Substitutions in a minibinder against a DUF2283 domain-containing protein

The target is a DUF2283 domain-containing protein from Candidatus Methanofastidiosa.

Target sequence: MDLLGGKLEASDKKLISYDSDCDILFVHSGYGSDEKFKGNFDVGDIVLDVSNKGKVRGIEVMNASEYLELNTDILNHLTDFEFQVNQHKNRIGITLVLIADQIKKEKDIIVPLAMALS

Starting binder: SLEIILKMIEFTIKNPDKVRKFADEIYNNGEYDSEEDREDGEALVEEMESLVEILEVSPSKVGAIKRLQSMQEKYPKFYELLKNKMLN

Co-folded model of the target and the binder:
């Protein structure tokens, strides 16, 4: 069984998807050369996709309108995004920029790490 | 049941093009009792296209489970048709 490590086709394109029925926002920056999915890390309403090179490549936000404090009209019209990841010993901080036409919204996502002792 | 949903996720990860084909066949060959019924069929196809695209880059079960549960609740007729094509 290889659900997580199976034949996952590499993708170098960005993906942005908002599911208004579930209120789930998914963004993925794509993979680089020789880069592939390794696993994900989920805490609360956030799931992070991590590549075999240790990079966060995907972010899934549950209850997105509430978590990000954005209305669903904006989320339904997103056209682009950017994010930067700042890893600290006890948390991962993410600055997520969401773009809807001429509107930019910057949101901070904090993902606590259970590995504060390492 | 969660077991069935997990089997559908596994099938979709391994067979994305088949799932796209199944969704298209269900929509194109559907018998619609009303405009609302047609809209449900279209919505399910759109949701499955999105799920397939996501799972091609991210085999994450958390979001996929929620999306399939929502589809089962909101579009039960078309969800059951798709499930049967994927698992039978």
């Amino acid at each position: 069984m290889d659900l997580l490590g199976g034949k996952l086709e590499a993708s170098d394109k960005k993906l942005i998807s908002y599911d208004s029925d579930c209120d789930i926002l998914f963004v993925h920056s794509g993979y680089g050369s020789d880069e592939k999915f390794k696993g994900n890390f989920d805490v609360g309403d956030i799931v992070l996709d991590v590549s075999n090179k240790g990079k966060v490549r995907g972010i899934e936000v549950m209850n997105a309108s509430e978590y990000l404090e954005l209305n669903t009209d904006i989320l339904n019209h997103l056209t682009d995004f950017e994010f930067q990841v700042n890893q600290h010993k006890n948390r991962i901080g993410i600055t997520l920029v969401l773009i809807a036409d001429q509107i930019k919204k910057e949101k901070d996502i904090i993902v606590p790490l259970a590995m504060a002792l390492s | 049941s969660l077991e069935i949903i997990l089997k559908m996720i596994e099938f979709t990860i391994k067979n994305p093009d088949k799932v796209r084909k199944f969704a298209d066949e269900i929509y194109n060959n559907g018998e619609y009792d009303s405009e609302e019924d047609r809209e449900d069929g279209e919505a399910l196809v759109e949701e499955m296209e999105s799920l397939v695209e996501i799972l091609e880059v991210s085999p994450s079960k958390v979001g996929a489970i929620k999306r399939l549960q929502s589809m089962q609740e909101k579009y039960p007729k078309f969800y059951e048709l798709l499930k049967n094509k994927m698992l039978n």

All structures and binding outcomes here are computed, and none is measured.

Mutant 1 makes S58->N and K66->M in the starting binder, the current lead. Loop residue S58 rests on target F26 and hydrogen-bonds to target D49, while K66 in helix 4 lies against target I24 and M62. The pair is predicted to hurt binding severely. No reliable complex emerges, so neither substitution can be blamed alone.

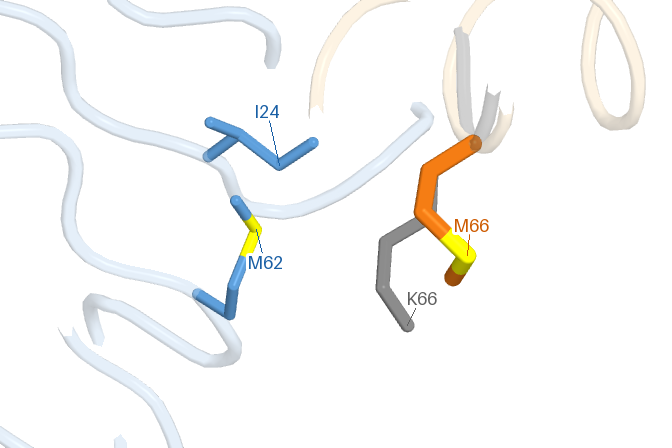
K66->M near target I24 and M62, overlaid on the lead's pose, with the old side chain gray, the new one orange and target residues blue. The close-ups each come from a single predicted structure, whose polar contacts are dashed; a bond that most other predictions lack is treated as absent in the text.

Mutant 2 carries T12->I, R20->K, G63->S and S70->F. T12 and R20 have no stable target contact. In helix 4, G63 grazes target I24, E60 and M62, and S70 grazes target D21 and C22. The predicted binding outlook is negative. S63 hydrogen-bonds to target E60 and F70 covers target D21 and C22, but binder K74 stops packing against that aspartate. The larger side chains may crowd helix 4.

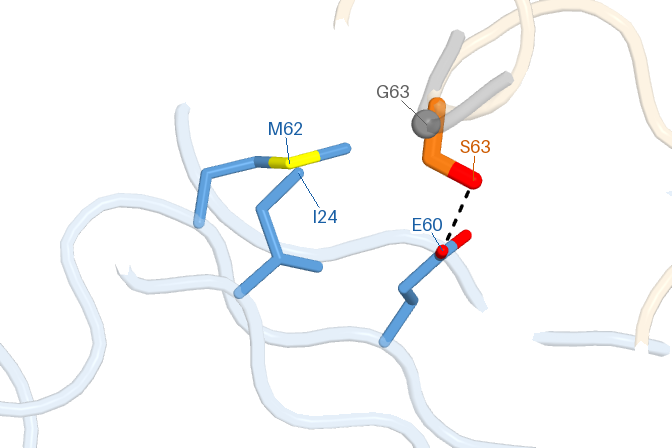
G63->S beside target I24, E60 and M62.

Mutant 3 combines E10->L and K14->D, outside the interface, with S60->R and R67->K. Loop residue S60 skims target N40, V47, D49 and E60. R67 in helix 4 forms salt bridges with target D19 and E60 and touches target I24. The modelled complex is likely far looser than with the current lead. Its arrangement is uncertain, but arginine may not fit the loop, or lysine may lack the reach needed at 67.

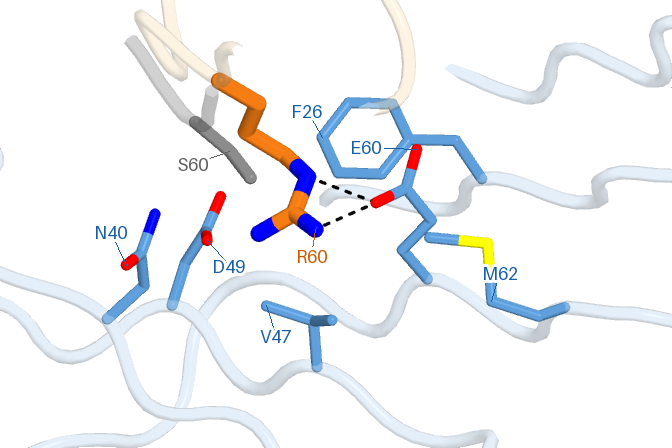
S60->R among target F26, N40, V47, D49, E60 and M62.

Mutant 4 joins the noncontacting E10->L to E47->I, I54->V and V62->S. In helix 3, E47 sits near the like charges of target D19 and D21, and I54 touches target F26. V62 in helix 4 meets target V47 and M62. These changes decrease predicted affinity. I47 touches target D21, V54 keeps its partner and S62 hydrogen-bonds to target D42, while binder K66 and K74 lose packing against target M62 and D21, respectively. Giving up nonpolar contact at 62 may outweigh any relief of repulsion at 47.

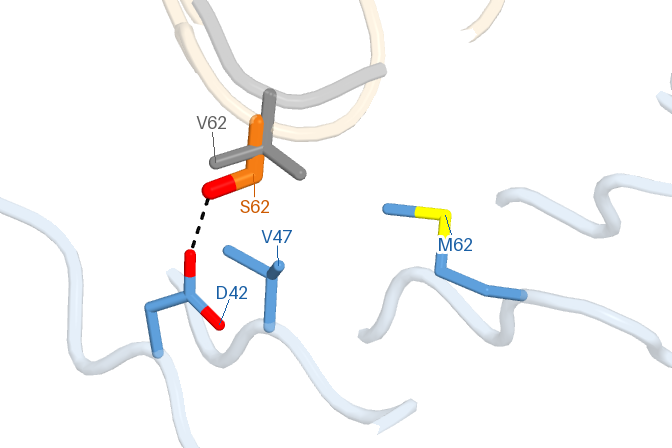
V62->S beside target D42, V47 and M62.

Mutant 5 makes K21->E and A23->L in helix 2, where neither old residue has a lasting target contact. In the model, they neither help nor hurt binding appreciably. The new residues find no partner either, which probably explains the result, and the current lead stays.

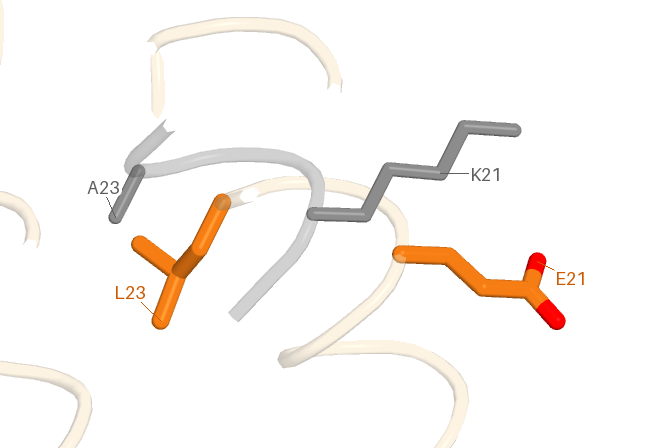
K21->E and A23->L, with no target residue close enough to draw.

Mutant 6 pairs E10->W, off the interface in helix 1, with V57->A in helix 3. V57 nestles against target F26 and H28, and its backbone hydrogen-bonds to target Y31. The computed binding outlook is strongly negative. With no dependable structure, the effect of trimming valine cannot be separated from that of adding a bulky tryptophan.

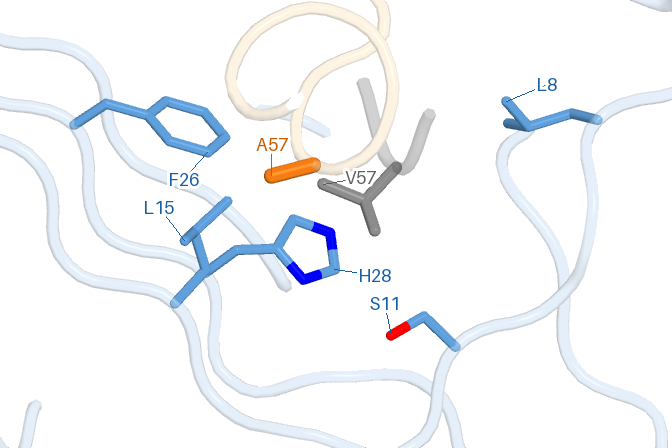
V57->A near target L15, F26 and H28, overlaid on the lead's pose.

Mutant 7 carries I54->V, S58->L, P59->D and K61->N. I54 and S58 touch target F26, S58 also bonds to target D49, P59 leans on target F37, and K61 has no regular partner. The complex is predicted to be much looser than with the current lead, and the binder finds no clear placement. Leucine cannot replace serine's side-chain hydrogen bond, and losing proline may loosen the loop.

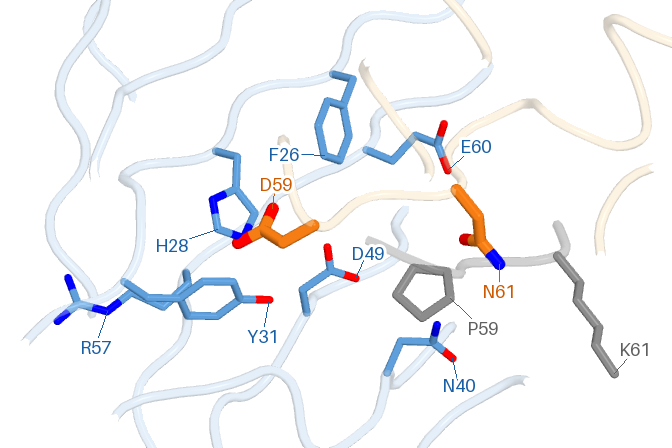
P59->D and K61->N near target F26, Y31, D49 and E60, overlaid on the lead's pose.

Mutant 8 makes K14->E, E53->W, E56->H and K61->R. Only E53, in helix 3, starts with stable contacts, a salt bridge to target K13 and packing against target L15. The substitutions lower predicted affinity. W53 keeps the packing but loses the bridge, R61 touches target F26 and pairs with target E60, and binder K66 leaves target M62. The new contacts apparently do not repay the losses.

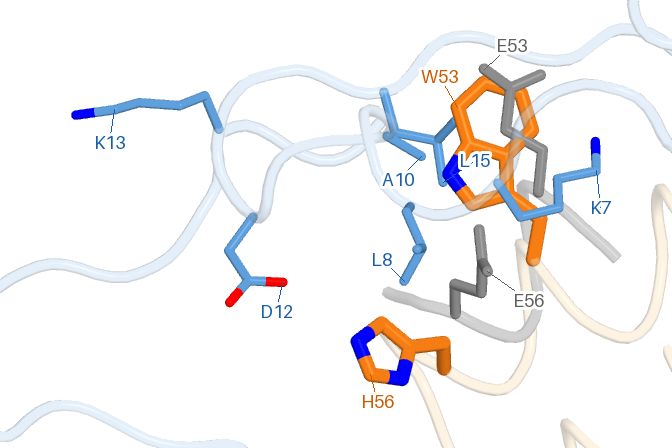
E53->W and E56->H near target L8, K13 and L15.

Mutant 9 combines K14->E, L55->K, E56->R and S70->L. Of the old residues, only S70 reaches the target, brushing its D21 and C22. The set is predicted to hurt binding. K55 grazes target L3, R56 grazes target L8 and S11, and L70 settles against target C22. These contacts do not explain the decline.

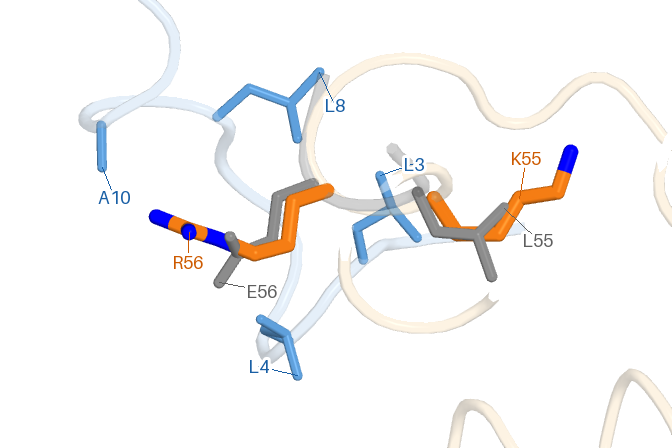
E56->R and L55->K near target L3, L4, L8 and A10.

Mutant 10 carries E56->F and K61->L, at positions without stable contacts, plus K66->M and Y75->F. K66 lies on target I24 and M62, and loop residue Y75 hydrogen-bonds to target D21. The modelled binding outlook is sharply negative. No trustworthy complex results. Phenylalanine lacks the bonding hydroxyl, and K66->M again accompanies a large loss, though neither is tested alone.

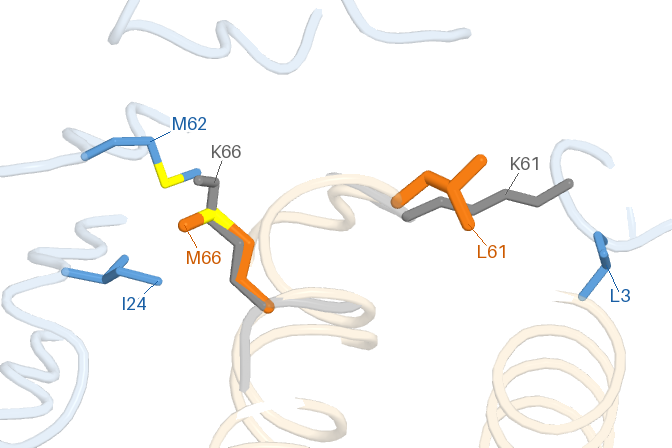
K66->M and K61->L near target L3, I24 and M62, overlaid on the lead's pose.

Mutant 11 makes I54->Y and G63->N. I54 rests on target F26, and G63 lightly touches target I24, E60 and M62. The computed complex is likely far looser than with the current lead. Its geometry is unreliable, but asparagine may need room that is unavailable where glycine sits. The tyrosine may also contribute.

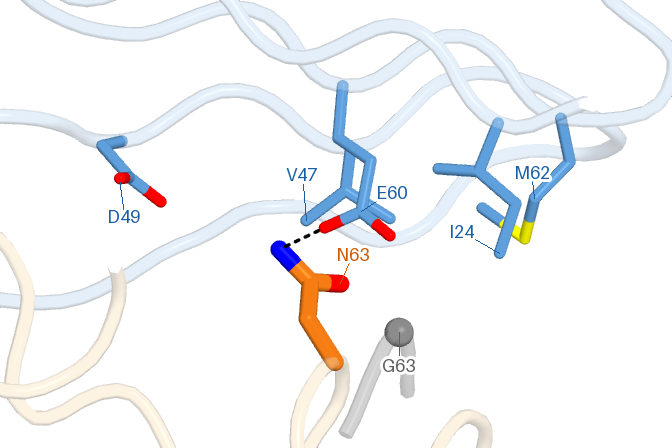
G63->N among target I24, V47, D49, E60 and M62.

Mutant 12 carries Y27->K in helix 2, E46->Q and E49->R in helix 3, and K83->L in helix 5. None of the old residues holds a target contact. Together the changes increase predicted affinity. The new residues also lack stable partners, so contacts offer no explanation, although a less negative helix 3 may suit the acidic target surface. This becomes the current lead, with all four substitutions carried forward.

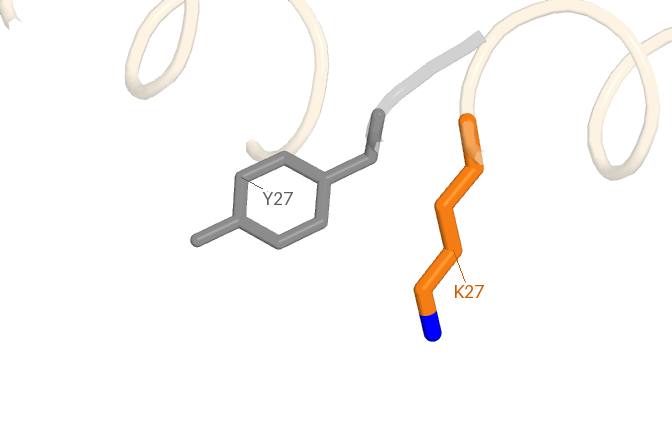
Y27->K, with no target residue close enough to draw.

Mutant 13 adds E47->K and K85->L. E47 faces the like charges of target D19 and D21, while K85 in helix 5 has no target partner. The pair is predicted to help binding greatly. K47 forms salt bridges with both aspartates and packs against target D21. Hydrogen bonds seen in the starting design also return, from binder S50 to target S17 and binder Y75 to target D21. Turning repulsion into attraction is the likely reason, though K47 is not tested apart from L85. Both join the current lead.

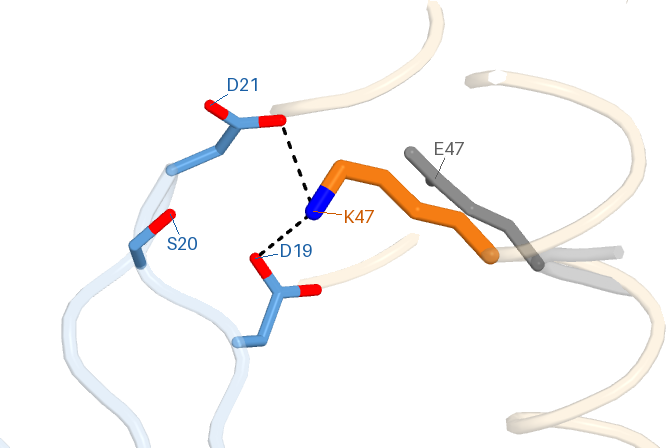
E47->K beside target D19, S20 and D21.

Mutant 14 makes L2->E, Q46->E, G63->S and E80->K. Only G63 reaches the target, skimming its I24, E60 and M62. The expected binding outlook is negative. S63 presses against those residues and hydrogen-bonds to target E60, but binder V62 and K66 both lose target M62. Serine again seems to disturb helix 4 packing, and the restored acid at 46 may add to the cost.

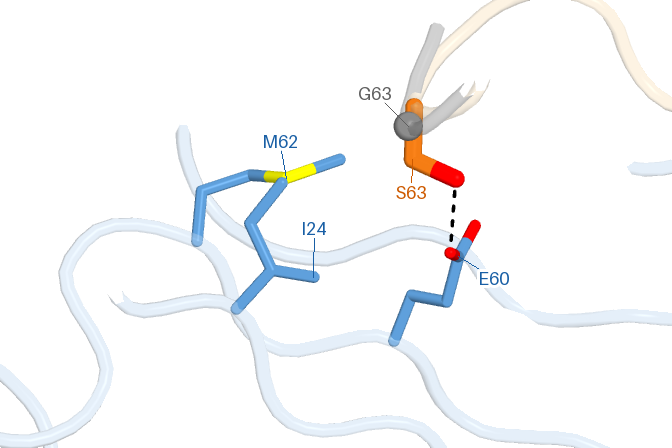
G63->S with target I24, E60 and M62.

Mutant 15 combines K47->Y, I54->L, P59->V and R67->H. K47 bridges target D19 and D21, I54 touches target F26, and P59 touches target F37. R67 now rests on target I24 and pairs with target E60. The predicted complex is far looser than with the current lead and has no well-defined arrangement. Removing positive charges that face target acids is a plausible cause.

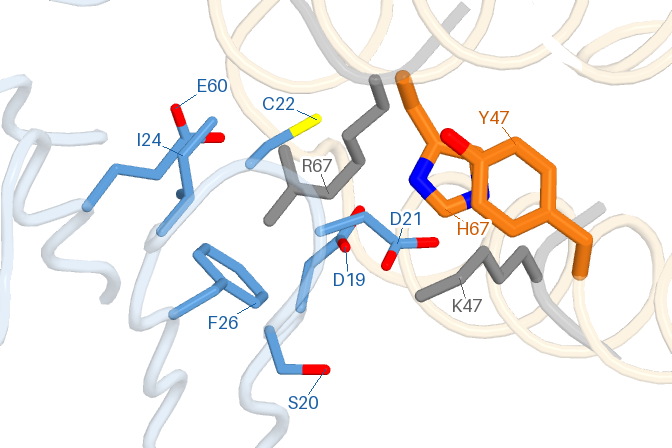
R67->H and K47->Y near target D19, D21, I24 and E60.

Mutant 16 carries V57->M, S58->K, R67->H and K74->P. V57 and S58 share target F26 and bond to target Y31 and D49, respectively, while R67 and K74 form salt bridges with target E60 and D21. These changes sharply decrease computed affinity. The binder cannot be placed reliably. Both bridges are probably lost, and proline may distort the end of helix 4.

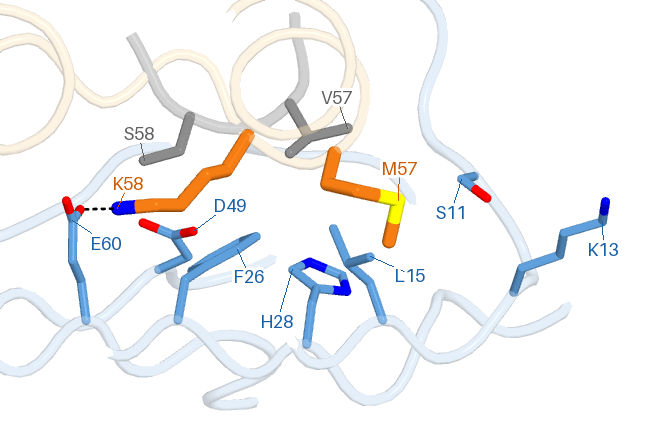
V57->M and S58->K near target F26, H28, D49 and E60.

Mutant 17 makes I54->R and V57->A. Both old residues touch target F26, and V57 also contacts target H28 and Y31. The pair is predicted to neither help nor hurt binding appreciably, so the current lead stays. R54 lies against target S17 and F26 and bridges to target E60. A57 keeps its packing without the backbone bond. Binder R67 shifts from target I24 and E60 to target S17, D19 and C22, so one arginine seems to stand in for the other. Alanine at 57 appears tolerable, at least alongside R54.

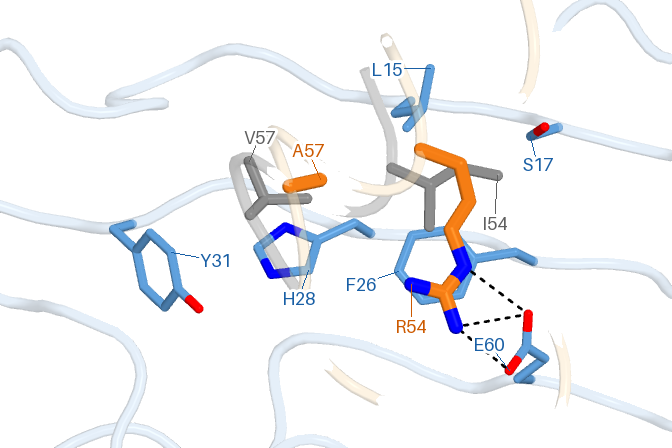
V57->A and I54->R near target S17, F26, H28, Y31 and E60.

Mutant 18 pairs K47->R with S50->L in helix 3. K47 bridges target D19 and D21, and S50 hydrogen-bonds to target S17. The predicted binding outlook is negative. R47 keeps the salt bridges, whereas L50 only brushes target S17, which suggests that the missing hydrogen bond is the larger cost.

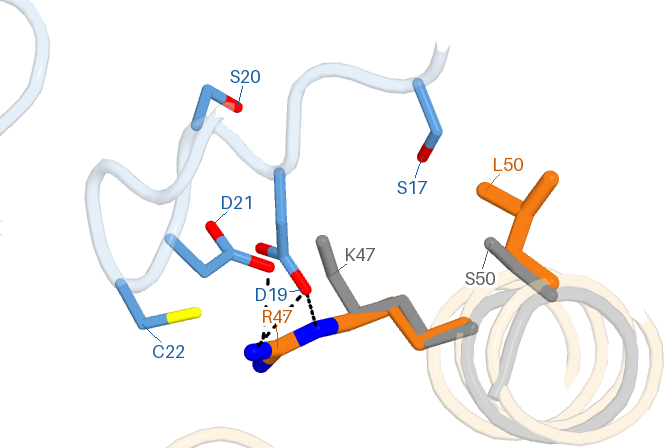
K47->R and S50->L near target S17, D19 and D21.

The best design is mutant 13, predicted to bind far better than the start, with a confidently modelled interface. It carries Y27->K, E46->Q, E47->K, E49->R, K83->L and K85->L.

Final binder: SLEIILKMIEFTIKNPDKVRKFADEIKNNGEYDSEEDREDGEALVQKMRSLVEILEVSPSKVGAIKRLQSMQEKYPKFYELLLNLMLN

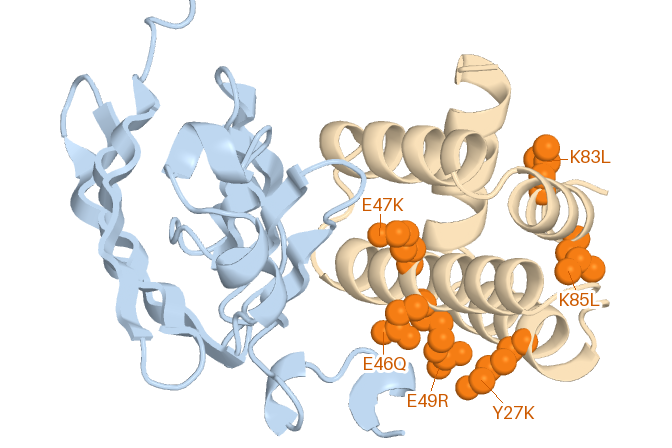
The final complex, with the target pale blue, the binder pale orange and side chains that differ from the start as orange spheres.

The predictions favor a binder that meets this target's acids with positive charge: K47 at target D19 and D21, K74 at target D21, and R67 at target E60. They also favor keeping the hydroxyls of S50, S58 and Y75, which bond to target S17, D49 and D21, respectively.

Packing carries the rest of the modelled interface. E53 lies on target L15, I54 and V57 on target F26, P59 on target F37, V62 on target V47 and M62, and the long side chain of K66 on target I24 and M62. Nonpolar surface suits these sites, though R54 with A57 does about as well.

The predictions disfavor an acid at binder position 47, serine or asparagine in place of G63, bulky residues at 70, a polar residue at 62, replacement of R67, and changes to the loop from 58 to 60. Each of these is inferred from mutants with several substitutions. Added contacts alone are not enough: the favored design matches the target's charge while preserving the packing already in place.